Reshaping a minibinder against a lamprey retinoic acid-binding protein

The target was cellular retinoic acid-binding protein 1-like, from lampreys (Petromyzontidae): MTNFTGTWKLKTSENFEEYLHTLGVSHVTKKISTCSRPTVHISQDGDNFHIRVSSFRTAESNFTVGQEFEEDGPWQGLRLRSLVKWAGPGKLSCIQRPVSGEGQPIFWTREIVNGDLVLNLTFKNVSCSRVFAKTQETTL

The starting design was a helical minibinder of 89 residues: NNNARAARLASLKANAAELTIIIAELGGKLKRLKTDPEIDPEQLKEHLEIVIDIAEDQLKDVEEFGDKKLIKLVKGQIKAFKEILGKVN

Structure prediction before any mutation:
Amino acid sequence: MTNFTGTWKLKTSENFEEYLHTLGVSHVTKKISTCSRPTVHISQDGDNFHIRVSSFRTAESNFTVGQEFEEDGPWQGLRLRSLVKWAGPGKLSCIQRPVSGEGQPIFWTREIVNGDLVLNLTFKNVSCSRVFAKTQETTL
Amino acid sequence: NNNARAARLASLKANAAELTIIIAELGGKLKRLKTDPEIDPEQLKEHLEIVIDIAEDQLKDVEEFGDKKLIKLVKGQIKAFKEILGKVN
């Protein structure tokens, strides 16, 4: 079982601005997000995850693989119902649906590839890829 | 065209409203800087520099549009961000 535990810092980012544009985030939020370099802290115990993304703003989620949970979406006022599943060894997939029932789903995958954490985000057939390198820092 | 101008104004106002929220967020981080070990002063400086650049670009757009009240608001926002930045340094 792949273990995602660690502190991860952004290494490369492809198509993130177009993804955010498609997602409909505000102009200011889009610029802040594309200029920021997030750090991702993951604590995994079996199927139980705590993920904290520290960027301009901090976002946290706690989930058990296979169990639906609610979380805040990428802009204020959006609540998502999320379900994470194993999509193979070392790969998680997630579908996030607006709790309101209005809007298209958001998809992400997280996978360990050659020691890097690879995040893929998809909305309305627009995808981006963000790659994070594991750091020596021990935070959480 | 009044509809196009009104839509542009609404967009500019929405950007300014978000900058006001961010002033409060970063001002709050400044107030907690000495007591909250999770607040990194160098990261706070970087965030302030990012939003100052964004606000200065917003000012150019607002000046082209020509709304005097909104120009004054955005200039005040830039001043507020720079005051916060000065207190971090």

The site on the target had two main parts: a helical stretch presenting His27, Val28, Thr29, Lys31, Ile32 and Cys35, and a loop carrying Ser55, Phe56 and Arg57. The binder met it with its first two helices. All structures and binding effects here were calculated, and only experiments could confirm them.

The first mutant changed Phe81 to Leu, which was predicted to be harmless. Neither side chain, on the binder's third helix, made steady contact with the target. The starting design remained the best design so far.

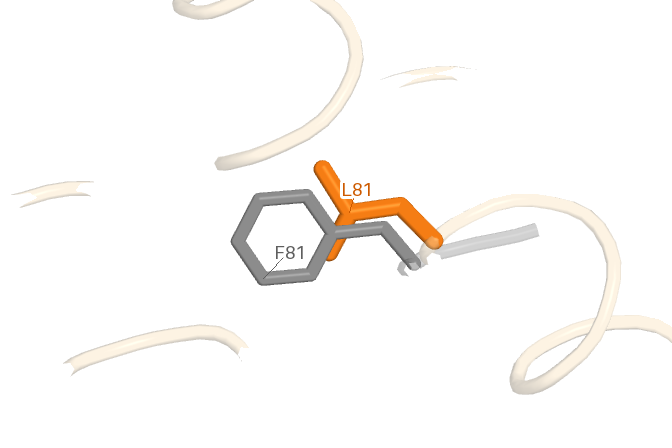
Phe81 to Leu, with no target residue near enough to draw; close-ups show old side chains in gray, new ones in orange and target residues in blue. Dashes in these pictures mark polar contacts in a single prediction; a bond that most other predictions lack is treated as absent in the text.

Changing Glu25 to Asp, on the first helix, was predicted to impair binding. Glutamate both lay against the target's Arg57 and formed a salt bridge with it. Aspartate, one carbon shorter, kept only the bridge, hinting that charge was not the whole story.

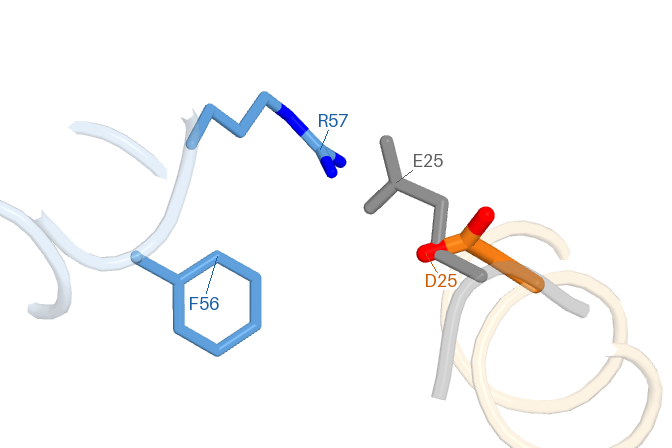
Glu25 to Asp, beside the target's Phe56 and Arg57.

A mutant combining Glu18 to Phe with Lys29 to Gly, both on the first helix, was predicted to bind more weakly. The ring traded hydrogen bonds with the target's Ser26 and Thr29 for contact with Val28, Thr29 and Ile32. Glycine, which tends to destabilize helices, lost lysine's hydrogen bond to the target's Phe56 backbone, and Glu25 lost its salt bridge. Neither change could be blamed separately.

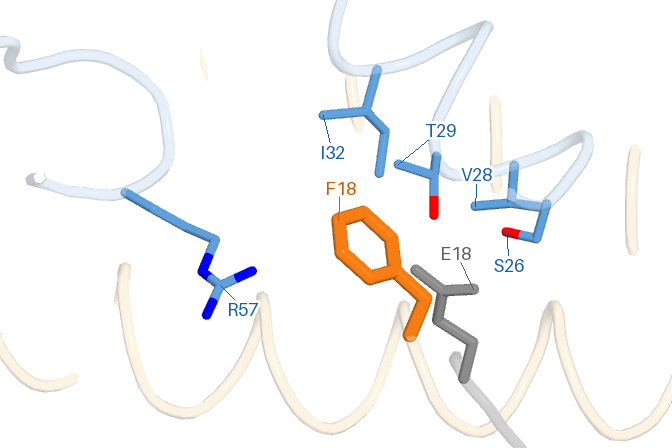
Glu18 to Phe, with the target's Ser26, Val28, Thr29, Ile32 and Arg57.

His47 to Lys, on the second helix, was computed to be neutral. Lysine still rested against the target's Phe56 and added a hydrogen bond to its backbone, but the binder's Lys29 lost its own bond there, so the gain may have been offset.

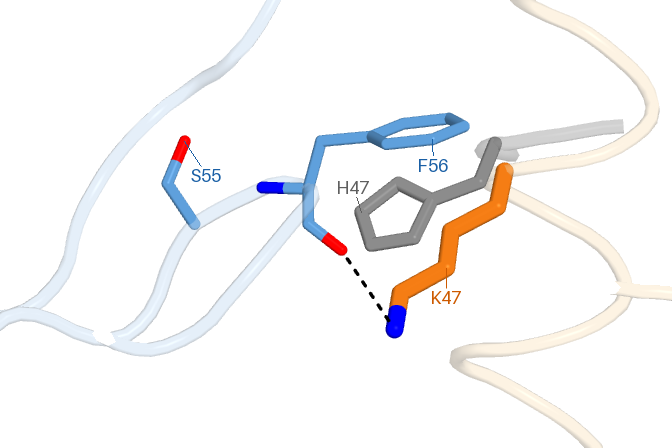
His47 to Lys, near the target's Ser55 and Phe56.

Glu25 to Ala together with Leu26 to Tyr was predicted to impair binding severely. Alanine lost all contact with the target's Arg57. Tyrosine touched the target's Phe56 as leucine had, but the binder's Lys29, His47 and Val51 lost their contacts with it, perhaps crowded out by the larger ring.

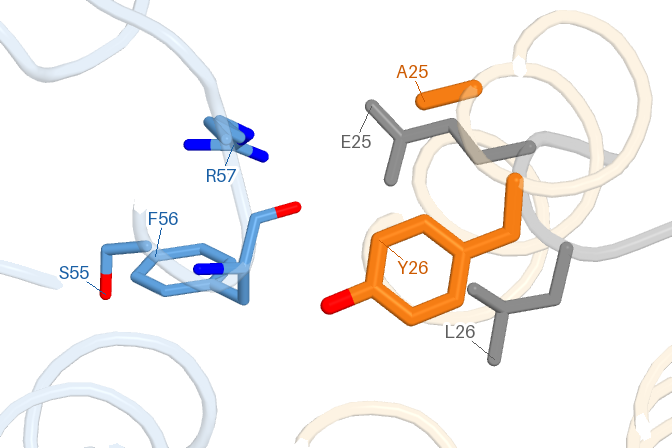
Leu26 to Tyr and Glu25 to Ala, facing the target's Ser55, Phe56 and Arg57.

Glu18 to Tyr was predicted to improve binding. Glutamate's hydrogen bonds to the target's Ser26 and Thr29 gave way to a ring lying against Val28, Thr29, Ile32 and Arg57, spanning both parts of the site. The binder's Asn15 gained hydrogen bonds to the target's His27 and Val28 backbone, and Ile21 reached Arg57. This largely nonpolar patch apparently suited a broad aromatic side chain, and the mutant became the best design so far.

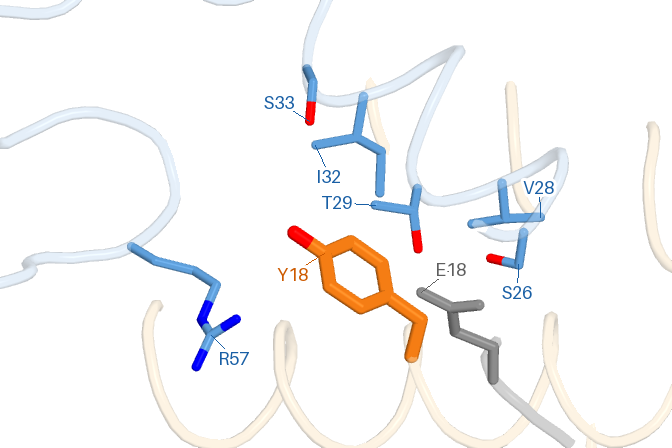
Glu18 to Tyr, among the target's Val28, Thr29, Ile32 and Arg57.

On that background, Lys29 to Arg was computed to be unfavorable. Lysine now hydrogen-bonded to the target's Ser55 backbone, and arginine added bonds to the Phe56 backbone and Thr58. However, a salt bridge seen in the Tyr18 design, from the binder's Glu46 to the target's Arg37, disappeared and may have outweighed them.

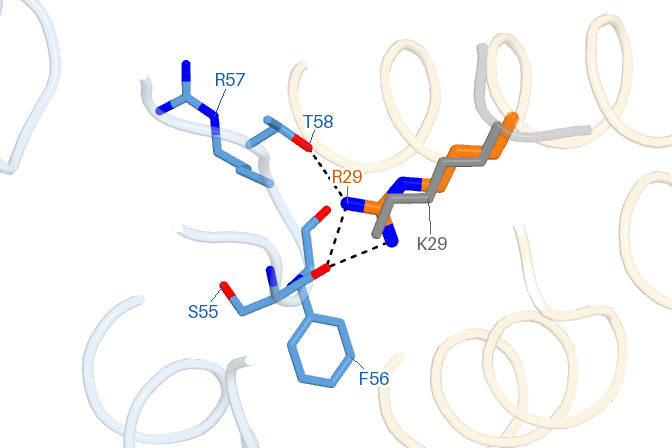
Lys29 to Arg, along the target's Ser55, Phe56, Arg57 and Thr58.

With Glu25 to Lys and Glu38 to Lys, the binder was predicted to bind far more weakly. Both glutamates had paired with target arginines, Glu25 with Arg57 and Glu38, in a loop, with Arg52. Lys25 only grazed the target, while Lys38 put positive charge close to Arg52, suggesting repulsion. The binder's Asp57 also lost its salt bridge to the target's Lys31.

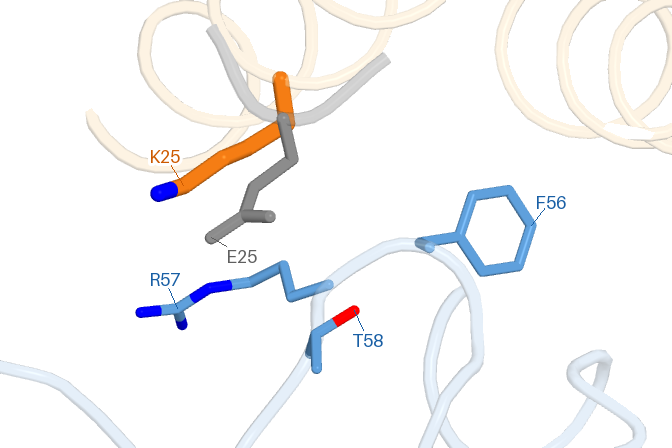
Glu25 to Lys, beside the target's Phe56, Arg57 and Thr58.

Glu38 to Ala with Asp57 to Asn was predicted to be harmless. This removed the loop's salt bridge to the target's Arg52 and the second helix's bridge to Lys31. Both seemed dispensable, perhaps because water competes well for exposed charges.

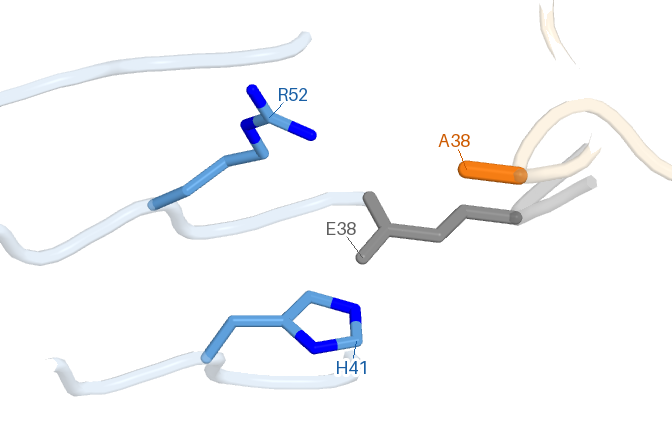
Glu38 to Ala, near the target's His41 and Arg52.

Ala14 to Ser plus Gln43 to Arg left predicted binding about the same. Serine, like alanine, only brushed the target's Ser26. On the second helix, glutamine had scarcely reached the target's Arg37, whereas arginine hydrogen-bonded to Thr39 and the backbone of Arg37 and Ser54. The binder's Glu46 lost its salt bridge, possibly cancelling the gain.

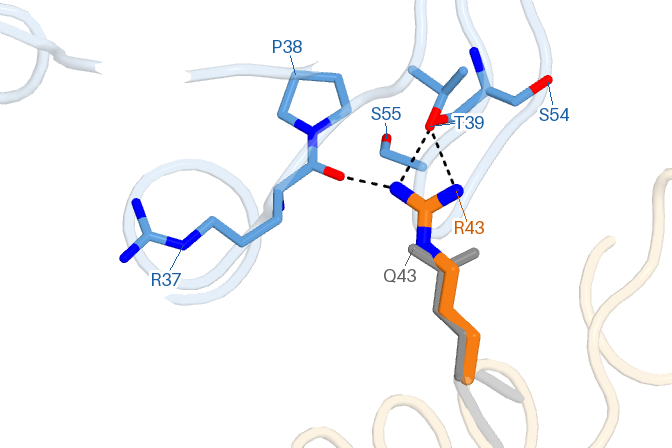
Gln43 to Arg, with the target's Arg37, Thr39 and Ser54.

Tyr18 to Phe with Leu19 to Glu was computed to be strongly unfavorable. Phenylalanine touched the target's Ser26 and Val28 but no longer Thr29, Ile32 or Arg57. Leucine had nestled against Val28, which glutamate hardly reached, and the binder's Asn15 lost its backbone hydrogen bonds. The missing hydroxyl, the charge beside a nonpolar patch, or both could have been responsible.

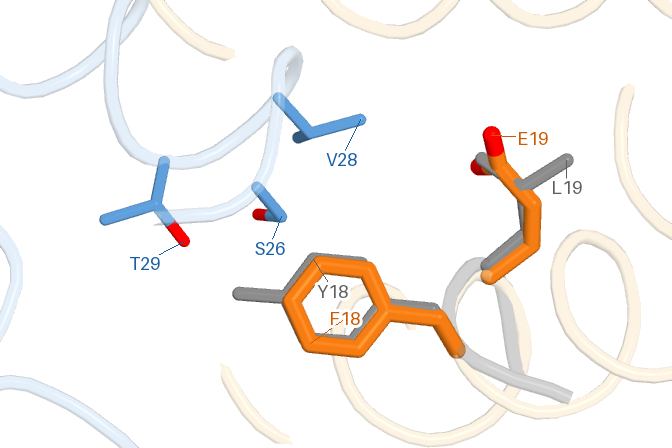
Tyr18 to Phe and Leu19 to Glu, with the old binder laid onto the new pose, near the target's Ser26, Val28 and Thr29.

The mutant carrying Ile22 to Phe and Glu46 to Leu was predicted to bind much more weakly. Isoleucine had leaned on the target's Arg57; phenylalanine instead met Val28, Thr29, Ile32 and Phe56. The binder shifted, and its Asn15 lost hold of the target, so the ring may have been too bulky. Leucine also gave up the salt bridge to the target's Arg37.

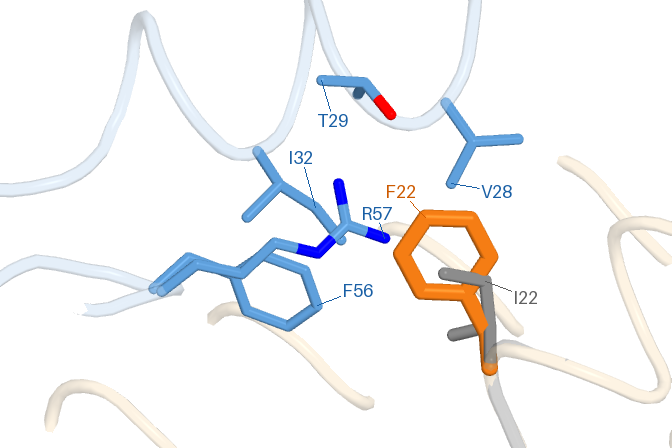
Ile22 to Phe, with the old binder laid onto the new pose, among the target's Val28, Thr29, Ile32 and Phe56.

Shortening two acids, Glu25 to Asp and Glu38 to Asp, was predicted to be harmful. Both kept their contacts with the target's Arg57 and Arg52, so the local picture did not explain the result. Farther away, the binder's Glu46 and Asp57 lost their salt bridges.

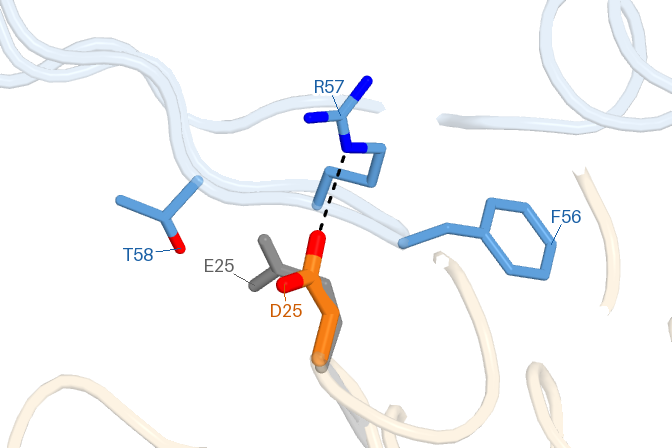
Glu25 to Asp, next to the target's Phe56, Arg57 and Thr58.

Ile21 to Leu with Ile50 to Trp was predicted to impair binding greatly. Leucine lost isoleucine's contact with the target's Arg57. On the second helix, Ile50 had touched both Cys35 and Phe56 of the target, but tryptophan kept only Phe56, and neighboring Val51 lost the target's Ile32. Shape seemed to matter more than nonpolar bulk.

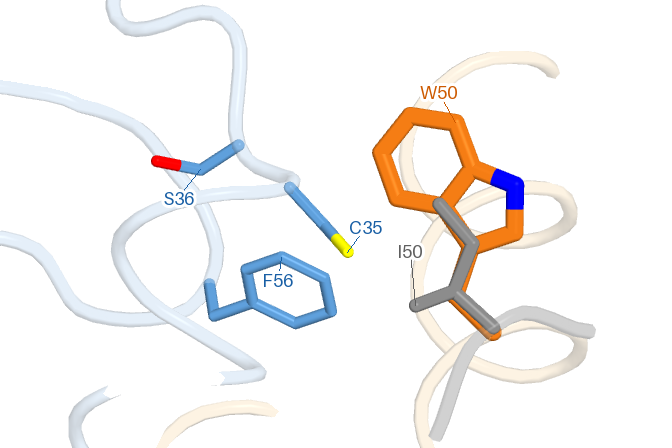
Ile50 to Trp, near the target's Cys35, Ser36 and Phe56.

Asn15 to Ser with Gln43 to Glu was predicted to improve binding. Serine kept asparagine's contact and backbone hydrogen bond with the target's Val28, though not the bond to His27. Glu43 made no steady contact, the binder's Gln58 reached Val28, and Glu46 lost its salt bridge. These contacts did not clearly explain the gain. Both changes were carried forward in the new best design so far.

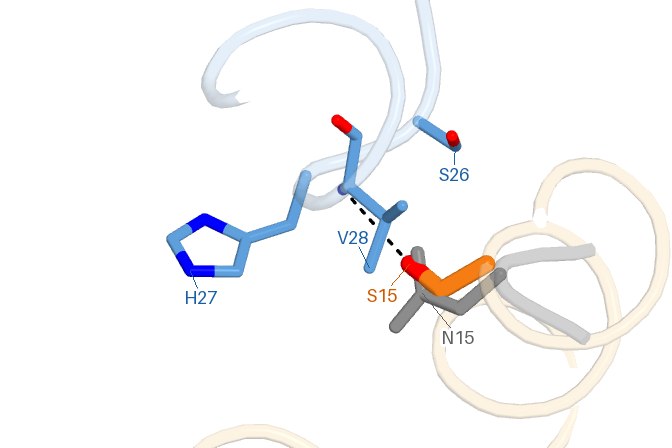
Asn15 to Ser, beside the target's Ser26, His27 and Val28.

Ala14 to Arg with Lys29 to Trp was computed to be highly unfavorable. Arginine lost even alanine's faint contact with the target's Ser26. Tryptophan lay against the target's Ser55 and Phe56 without lysine's backbone hydrogen bond. The binder shifted, possibly to accommodate the added bulk, and its Ser15 and Tyr18 came away from the target's Val28.

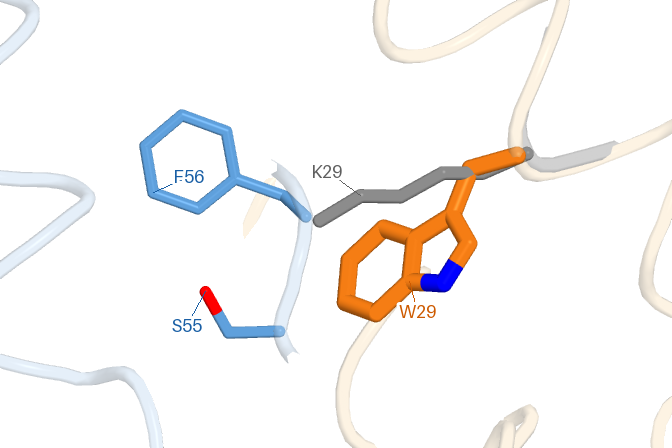
Lys29 to Trp, with the old binder laid onto the new pose, against the target's Ser55 and Phe56.

Pairing Glu25 to Asp with Ile50 to Leu was predicted to be very harmful. Aspartate preserved both kinds of contact with the target's Arg57, while leucine kept the target's Phe56 but lost Cys35. Isoleucine's branching may fit better there, although aspartate had been unfavorable on its own and could have shared the blame.

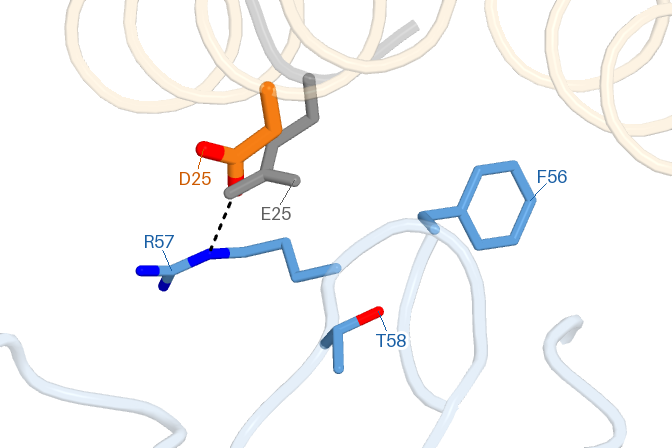
Glu25 to Asp, with the target's Phe56, Arg57 and Thr58.

A mutant with Ser11 to Glu and Lys29 to Arg was predicted to bind more tightly. On the first helix, serine had made no steady contact, whereas glutamate lay against the target's His27 and hydrogen-bonded to its backbone. Arginine again extended lysine's bond with the target's Ser55 to Phe56 and Thr58, while Glu25 lost its salt bridge. Arginine alone had been unfavorable earlier, so the difference could reflect Glu11 or the new background, which had no Glu46 bridge left to lose. Both changes were kept.

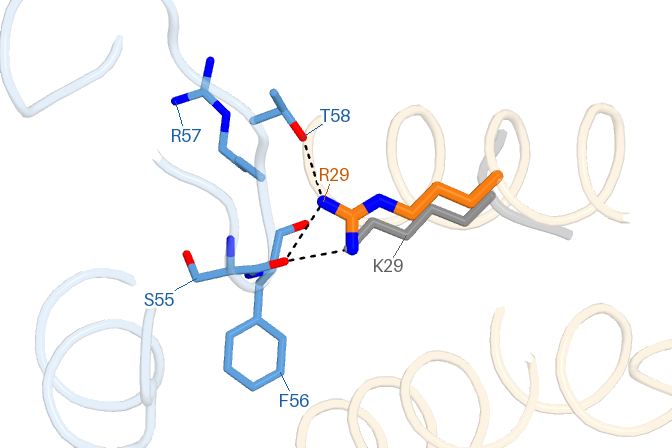
Lys29 to Arg, facing the target's Ser55, Phe56, Arg57 and Thr58.

That mutant was the best overall, with a confidently modelled interface, and was predicted to bind far more tightly than the start. It carried Glu11, Ser15, Tyr18, Arg29 and Glu43: NNNARAARLAELKASAAYLTIIIAELGGRLKRLKTDPEIDPEELKEHLEIVIDIAEDQLKDVEEFGDKKLIKLVKGQIKAFKEILGKVN

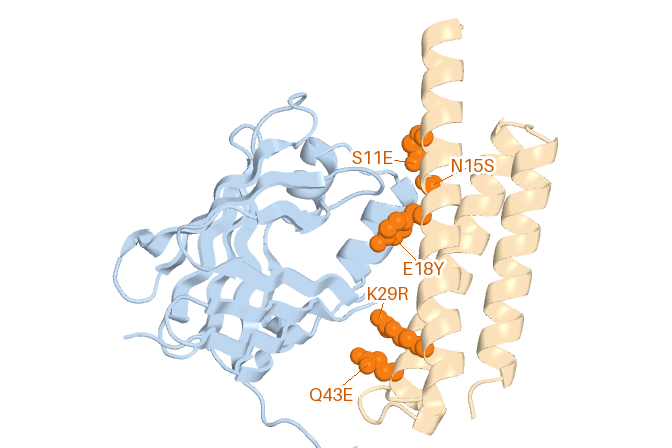
The final complex, with the target in pale blue, the binder in pale orange and side chains that differ from the start as orange spheres.

So what did this target want? The predictions favored a closely fitted nonpolar center. The binder's Tyr18, the only change that helped in isolation, spanned the target's Val28, Thr29, Ile32 and Arg57. Around it, the binder's Leu19, Ile21, Ile22, Ile50, Val51 and Ile54 supplied medium-sized aliphatic side chains, with Ile50 linking the target's Cys35 and Phe56.

At the edges, the predictions favored polar side chains that reached the target's backbone: Glu11 and Ser15 at His27 and Val28, and, in their company, Arg29 at Ser55 and Phe56. Binder position 25 did best as glutamate beside the target's Arg57, even though its salt bridge was absent at the end, while the bridges from the binder's Glu38 and Asp57 appeared optional.

The predictions argued against shortening Glu25 and, with less certainty because the changes came in pairs, against positive charges facing the target's arginines, an acid at binder position 19, and large rings at binder positions 22, 26, 29 and 50.